Q: The target is a bacterial winged helix DNA-binding domain-containing protein: MGLADLGRIDEVIHGRMRLGIMVYLSDADTADFTELKTVLEATQGNLSVHLKKLEEAGFVAIDKSFKDNKPLTRVSITPEGRKAFGAYLDAIGSLIGGKD

The starting antibody Fv is: VH: QVQLVQSGAEVKKPGASVKVSCKASGYTFIDHDIHWVRQAPGQGLEWMGYIDPHYIITNYHQNFKDRVTMTRDTSISTAYMELSRLRSDDTAVYYCARMSLFDDYYVGLDPWGQGTTVTVSS VL: DIVMSQSPSSLSASVGDRVTITCKSSQSLYYDWAEKELLAWYQQKPGKSPKLLIYWASTRASGVPDRFSGSGSGTDFTLTISSLQPEDFATYYCQQSYRDYTFGQGTKLEIK

Backbone model:
């Protein structure tokens, strides 16, 4: 039981929606806002709130552009985000694996 | 204090356009969606759409999507709704309202602007 | 669109009465991520902007008297006023925020 490692768990990533975003982007690298909304089965506003938290932490980058004269918002995991997600997984794995 | 203040009453002819402003204060403007809701005389509330002012993401009700444009200017914390090709049945009070959040989830529309009366008559 | 059906369209009641207004949605409003029903109730007095009363089907907004309560889940929702006051003369609307943010058609409450 590695309870001493609770302080290593990244509080920004340790939220259900934000974890889901990081999991998806770790594989996809980049996604449209609409793609994320659909995959996560999230409402638009709820996703927006959680993306803002990840952006503020530096874990995702937001590209605001246009396609067919409509705004297009694309979300990418950053190198910092990949590093933080790896550290998060290590912390969780240490906590869980120490028991199992 | 969180506050939404709308532009003044408008009188328009059929076929014209109207642009209503909604100035926000007392909170971080880009943190909350701004919704637009209208109410014809003696009628119920009709949701028109919203804008996410941070990511510039809009969602329009099907009945308005060909005629409505929602925009914002973050430098003055102001949202805008423009309705084009006005008809007499567009005569209504137009409200802006902020989507409130608690624990990162939608609560409901709070607060509302004071409303802007738009009259469309020949 | 998610269709929101309110009943009754209007009602008349006396001060002190218990009144109940219902709202039915054409699909479930339960949002798994929040573990909440995305249903709100608003009060609108003549000539005024609407006021948020209840959110997440049953949570009272700040400053709302405890005589107002909301209940329900899935597709069936209820607003109850336990002891009607003269200032409760208003029109009441439900609204879903799951998708398309549609309102019910409203219930006009008149006080005798």
């Amino acid at each position: 039981m590695g309870l001493a490692d609770l302080g290593r768990i990244d509080e920004v990533i340790h939220g259900r929606m934000r974890l889901g975003i990081m999991v998806y982007l770790s594989d996809a690298d980049t996604a449209d806002f609409t793609e994320l909304k659909t995959v996560l089965e999230a409402t638009q506003g709820n996703l927006s709130v959680h993306l803002k938290k990840l952006e503020e932490a530096g874990f995702v980058a937001i590209d605001k552009s246009f396609k067919d004269n409509k705004p297009l918002t694309r979300v990418s995991i950053t190198p910092e985000g990949r590093k933080a997600f790896g550290a998060y997984l290590d912390a969780i794995g240490s906590l869980i694996g120490g028991k199992d | 204090q969180v506050q939404l203040v709308q532009s003044g009453a408008e009188v328009k002819k059929p076929g014209a356009s109207v642009k209503v402003s909604c100035k926000a204060s007392g909170y971080t403007f880009i943190d909350h969606d701004i919704h637009w809701v209208r109410q014809a005389p003696g009628q119920g509330l009709e949701w028109m759409g919203y804008i996410d002012p941070h990511y510039i993401i809009t969602n329009y009700h099907q009945n308005f999507k060909d005629r409505v444009t929602m925009t914002r200017d973050t430098s003055i914390s102001t949202a805008y709704m423009e309705l084009s090709r006005l008809r007499s049945d567009d005569t209504a009070v137009y409200y802006c309202a902020r989507m409130s959040l608690f624990d990162d989830y939608y609560v409901g529309l709070d607060p509302w602007g004071q409303g802007t009366t738009v009259t469309v008559s020949s | 669109d998610i269709v929101m059906s309110q009943s009754p369209s209007s009602l008349s009641a006396s001060v002190g009465d218990r009144v109940t207004i219902t709202c039915k949605s054409s699909q479930s409003l339960y949002y798994d991520w929040a573990e909440k029903e995305l249903l709100a109730w608003y009060q609108q007095k003549p000539g005024k902007s609407p006021k948020l009363l209840i959110y997440w089907a049953s949570t009272r907004a700040s400053g709302v008297p405890d005589r107002f309560s909301g209940s329900g889940s899935g597709t069936d929702f209820t607003l109850t006023i336990s002891s009607l006051q003269p200032e409760d003369f208003a029109t009441y609307y439900c609204q879903q925020s799951y998708r398309d943010y549609t309102f019910g058609q409203g219930t006009k409450l008149e006080i005798k």

A: Every structure here is a computed model, and every binding outcome is a prediction drawn from those models, not a measurement.

Q: Numbering sequentially along each chain, what does heavy Y50->S + heavy D52->S + light Y98->R do?

A: The predicted effect is positive, and this variant becomes the reference, the design that later steps build on. Light R98 gains a hydrogen bond to the backbone of target E41. The serines give up hydrogen bonds to target Q44 and S48, while heavy I57 gains a backbone bond to target Q44 and meets target T73. Smaller side chains may let that loop settle, but no single mutation can be credited.

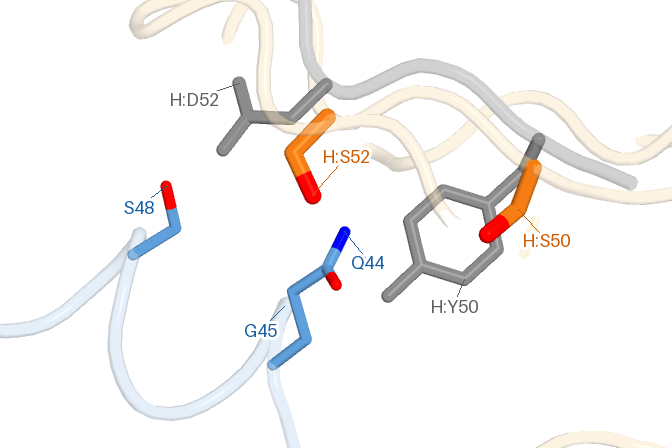
Heavy Y50->S + heavy D52->S near target Q44, G45 and S48, with old side chains gray, new ones orange and target residues blue. These views use one predicted model apiece and draw its polar contacts as dashes; the discussion ignores those that don't recur across predictions.

Q: What about heavy I30->Q + heavy D33->N?

A: It scores far below the reference. Heavy I30 lies against target K52, and heavy D33 grazes target G45. The variant has no reliable placement, so the cause is unclear.

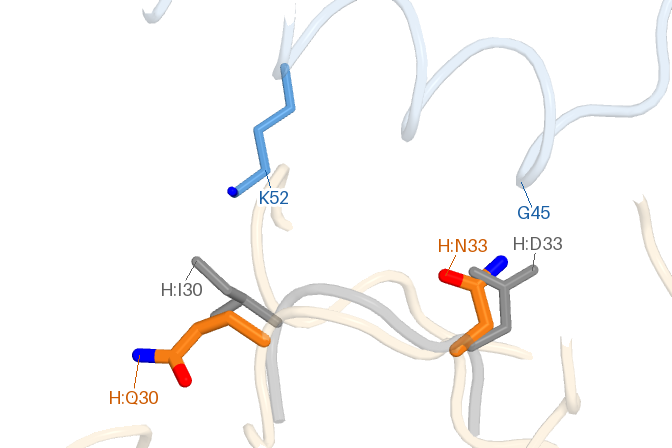
Heavy I30->Q + heavy D33->N, overlaid on the reference pose near target G45 and K52.

Q: And heavy I57->L + light S97->V?

A: Predicted affinity rises, and both mutations carry forward. Leucine keeps isoleucine's packing against target F33, Q44 and T73. Its backbone bond to target Q44 goes, but heavy N59 now bonds to that residue. Light V97, like the serine, only brushes target T43. A better fit around the leucine is plausible, though not isolated.

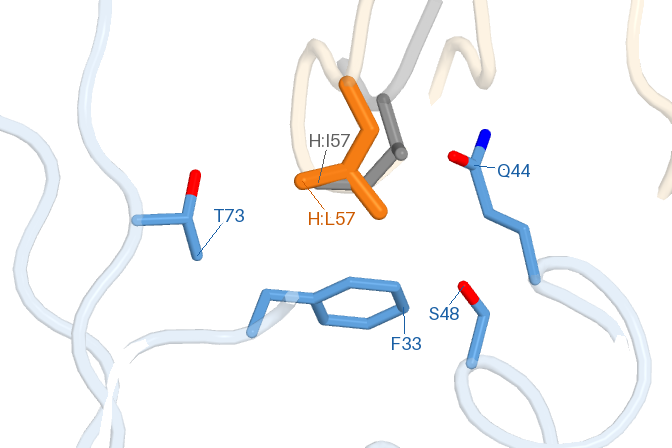
Heavy I57->L among target F33, Q44 and T73.

Q: How does heavy D33->L + heavy Y55->I + light W33->P fare?

A: It is computed to be strongly unfavorable, with no dependable pose. In the reference, heavy Y55 rests on target S48, L51 and I62, and light W33 on target R16, M17 and L40. Both also make hydrogen bonds, so removing these rings probably costs polar and nonpolar contact alike.

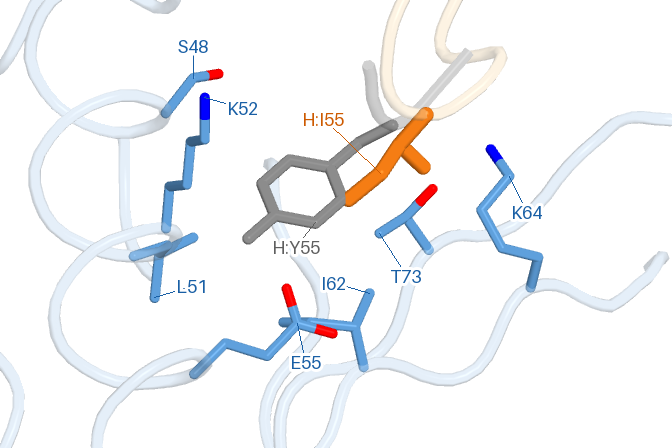
Heavy Y55->I, overlaid on the reference pose near target L51, E55 and I62.

Q: What happens with heavy D104->G + heavy Y106->F?

A: Predicted affinity falls sharply. Glycine keeps the backbone bond to target N46 but loses packing on target V49. Phenylalanine still covers target T43 and G45, but has no hydroxyl to bond with the latter's backbone. Heavy N59 also lets go of target Q44. Any of these losses could matter.

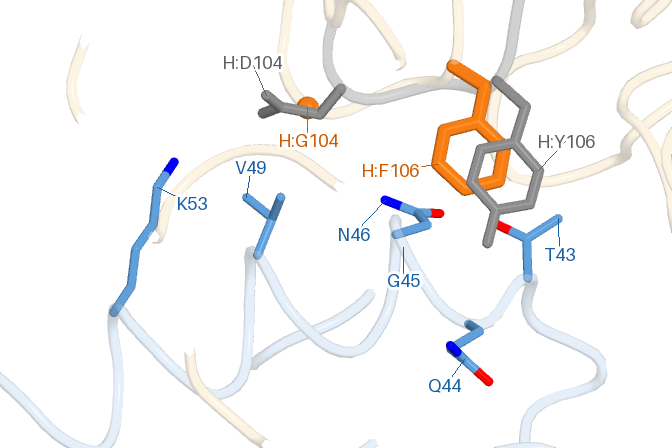
Heavy D104->G + heavy Y106->F beside target T43, G45, N46 and V49.

Q: And heavy I56->M + heavy Y106->L + light Y101->T?

A: This step scores below the reference. Leucine still meets target T43, but loses tyrosine's packing and hydrogen bond at target G45. Heavy position 56 hardly reaches target K64 either way, and light position 101 has no steady contact, so the leucine is the likeliest cause.

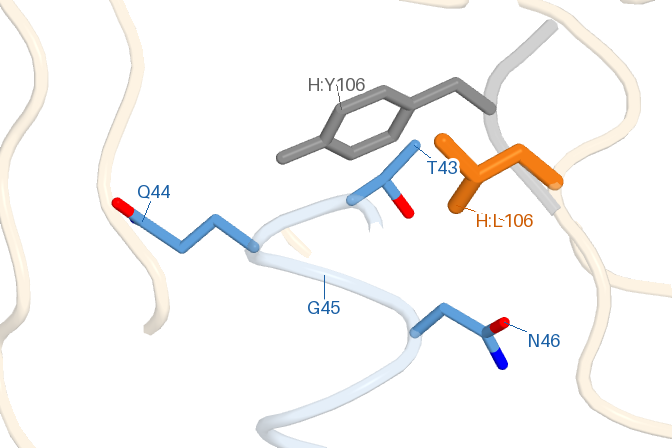
Heavy Y106->L beside target T43 and G45.

Q: What comes of heavy H54->Y + heavy T58->M + light R98->S?

A: Predicted affinity is about unchanged, and the reference stays. Heavy Y54 keeps contact with target K52 and adds hydrogen bonds to target E55 and K64, while heavy M58 settles against target P71. Light S98 loses the bond to target E41. Gains and losses may cancel.

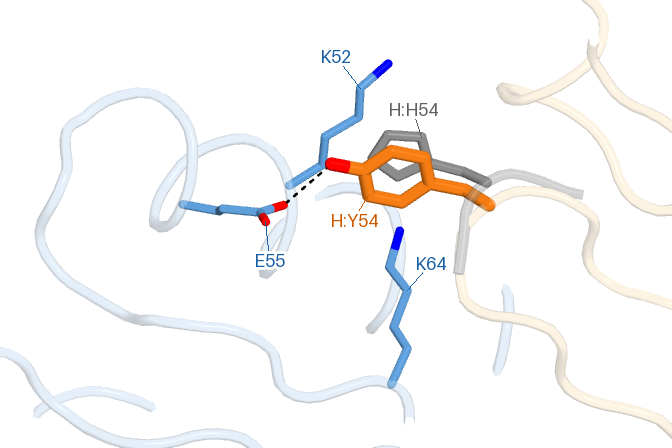
Heavy H54->Y near target K52, E55 and K64.

Q: What does heavy L57->D do alone?

A: The predicted effect is strongly negative, and the pose becomes uncertain. Leucine sits against target F33, Q44 and T73. Aspartate probably suits this spot poorly because it offers less nonpolar surface and its charge is costly to shield from water.

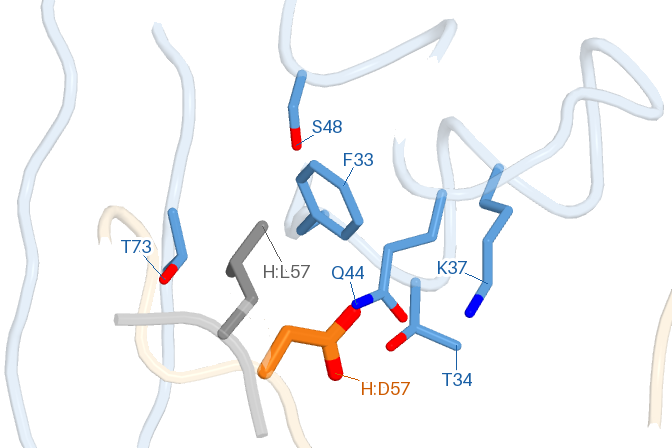
Heavy L57->D near target F33, Q44 and T73.

Q: And heavy H54->E?

A: Predicted affinity falls. Glutamate keeps histidine's packing on target K52, adding a salt bridge there and a backbone bond to target K64. However, it also sits close to the negative target E55, and that repulsion may outweigh the gains.

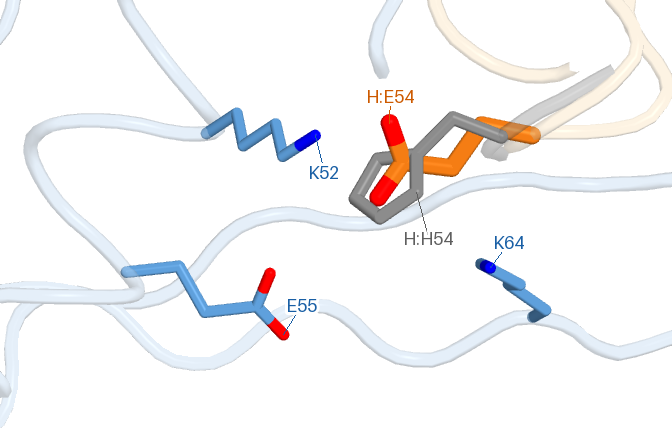
Heavy H54->E beside target K52, E55 and K64.

Q: How about heavy L57->I + light W33->V?

A: The pair scores far below the reference. Isoleucine packs against the same residues as leucine. Valine retains the backbone bond to target R16 and contact with target M17, but loses tryptophan's packing on target R16 and L40 and its bond to the latter's backbone. The missing ring is the likelier problem.

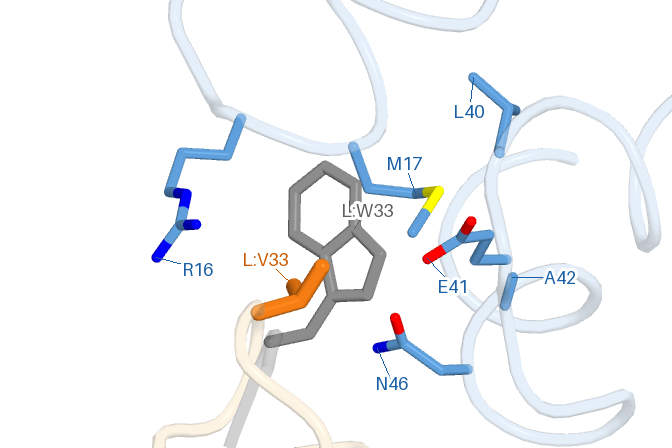
Light W33->V near target R16, M17 and L40.

Q: What follows from heavy L57->N + heavy N59->F + heavy Y105->T?

A: This step is computed to be very unfavorable. Heavy N57 trades leucine's packing for a hydrogen bond to target T73, heavy F59 loses the bond to target Q44, and heavy T105 only skims target N46, where tyrosine rests. The new bond seems too little compensation.

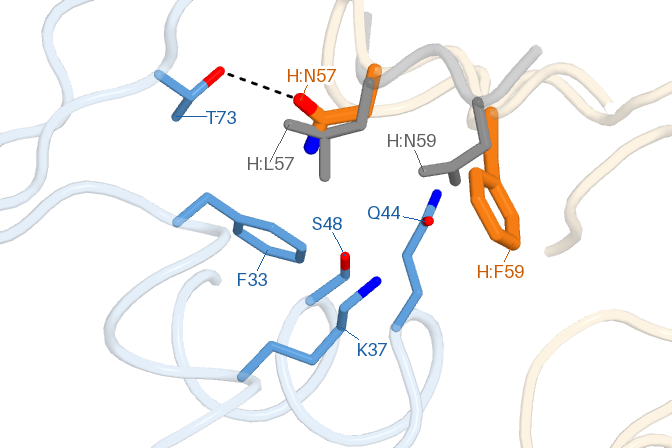
Heavy L57->N + heavy N59->F near target F33, Q44 and T73.

Q: And heavy Y55->R + heavy L57->T + heavy N59->Y?

A: Predicted affinity falls steeply, and no trustworthy pose emerges. The original residues span the target from L51 and I62 to F33 and Q44, so replacing them together plausibly undoes much of this loop's fit.

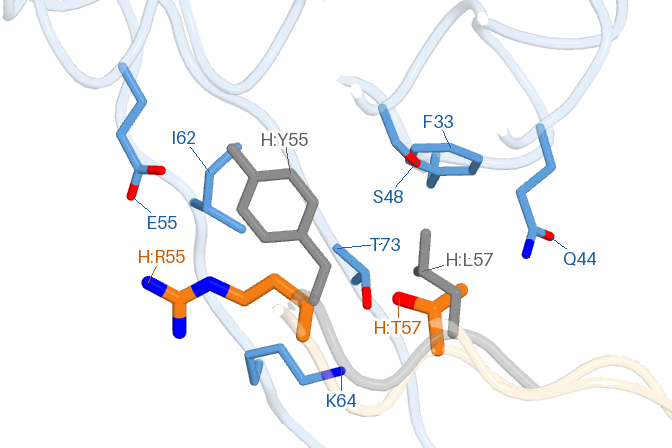
Heavy Y55->R + heavy L57->T, overlaid on the reference pose near target F33, Q44 and I62.

Q: What about heavy Y105->I + light W33->L?

A: It scores far below the reference, with new contacts too uncertain to describe. Heavy Y105 lies on target N46, and light W33 on target R16, M17 and L40. Hydrophobicity alone apparently cannot replace at least one of these rings.

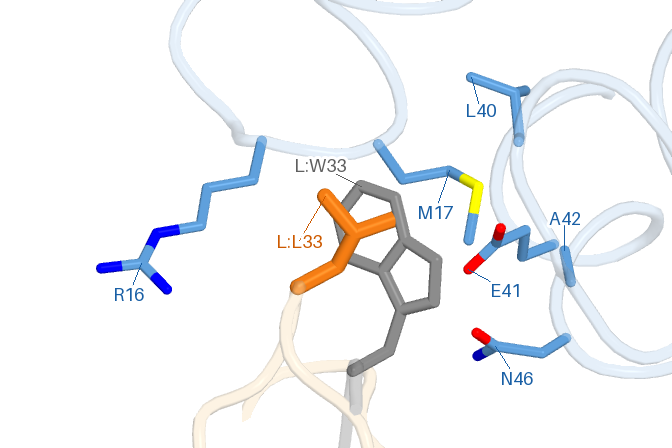
Light W33->L near target R16, M17 and L40.

Q: How does heavy D104->W do?

A: Its predicted effect is strongly negative. Aspartate touches target V49 and makes a backbone bond to target N46. Tryptophan may be too bulky, or the lost charge may matter, but without a reliable pose this remains open.

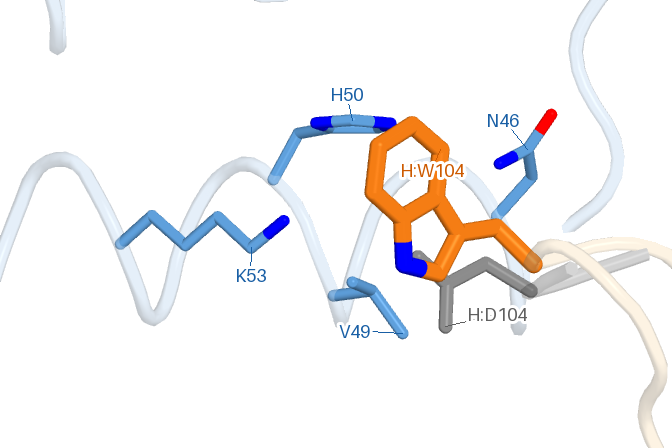
Heavy D104->W, overlaid on the reference pose near target N46, V49 and K53.

Q: And light W33->T?

A: Predicted affinity falls a long way, and the binder cannot be placed with confidence. This step isolates the tryptophan. Threonine presumably can neither span target R16, M17 and L40 nor reach the backbone of target L40 for a hydrogen bond.

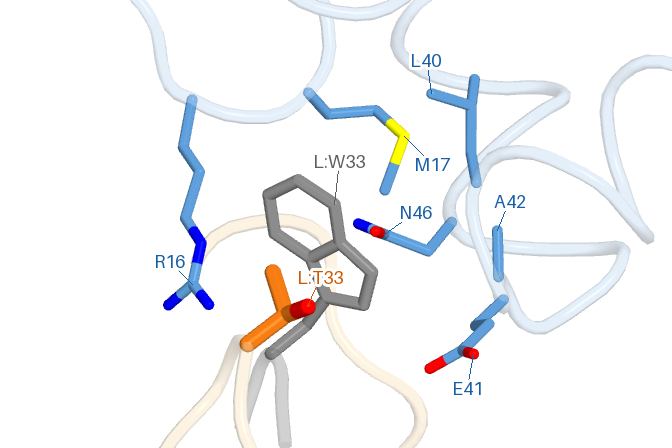
Light W33->T beside target R16, M17 and L40.

Q: What does heavy Y106->E do?

A: It is computed to be favorable and becomes the reference. Glutamate keeps tyrosine's packing on target T43 and G45 and the bond to the latter's backbone, adding bonds to target T43 and the backbone of target N46. Elsewhere, heavy D33, heavy H54 and light Y31 gain bonds to target Q44, E55 and T43, respectively. Hydrogen bonding seems to matter more here than a ring, which also fits the phenylalanine and leucine variants.

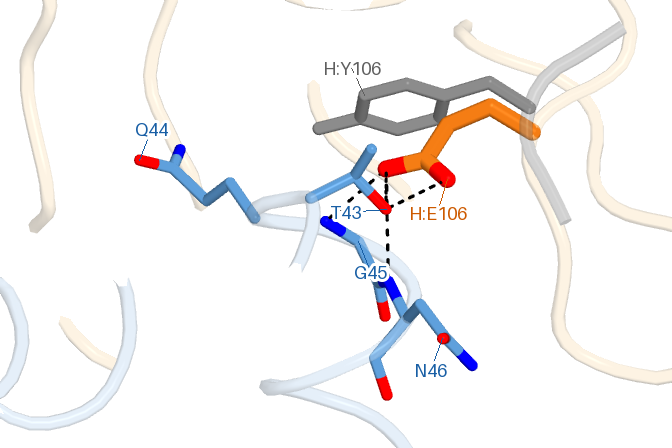
Heavy Y106->E beside target T43, G45 and N46.

Q: Which design comes out best overall?

A: That one, which scores far above the start and has a confidently modeled interface. It carries heavy Y50->S + heavy D52->S + heavy I57->L + heavy Y106->E + light S97->V + light Y98->R.

Its sequence is: VH: QVQLVQSGAEVKKPGASVKVSCKASGYTFIDHDIHWVRQAPGQGLEWMGSISPHYILTNYHQNFKDRVTMTRDTSISTAYMELSRLRSDDTAVYYCARMSLFDDYEVGLDPWGQGTTVTVSS VL: DIVMSQSPSSLSASVGDRVTITCKSSQSLYYDWAEKELLAWYQQKPGKSPKLLIYWASTRASGVPDRFSGSGSGTDFTLTISSLQPEDFATYYCQQVRRDYTFGQGTKLEIK

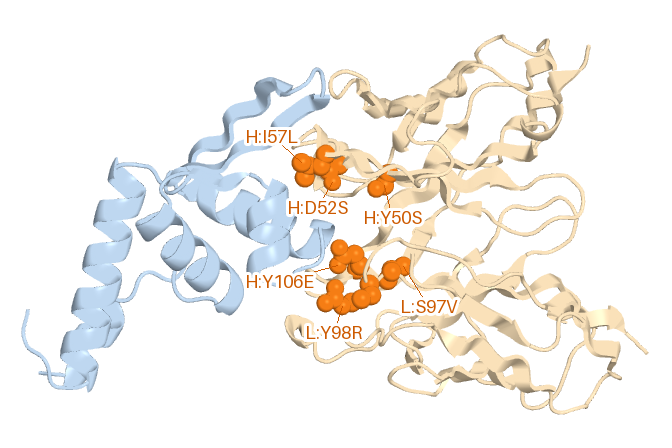
The final complex, with the target pale blue, the binder pale orange and side chains that differ from the start as orange spheres.

Q: What does this target want from a binder?

A: The predictions favor tryptophan at light 33 against target R16, M17 and L40, and a nonpolar side chain such as leucine at heavy 57 against target F33, Q44 and T73. At heavy 106 they favor glutamate, which accepts hydrogen bonds around target T43, G45 and N46. They also favor keeping heavy D104, which touches target V49 and pairs with target K53 in the final model.

Heavy Y55, heavy Y105 and light Y31 supply aromatic packing, while small polar residues at heavy 33, 52 and 59 bond to target Q44, though no step tests any of these alone.

The predictions argue against shrinking light W33, putting an acid at heavy 57 or at heavy 54 beside target E55, placing a bulky ring at heavy 104, and probably leaving heavy 106 unable to hydrogen bond.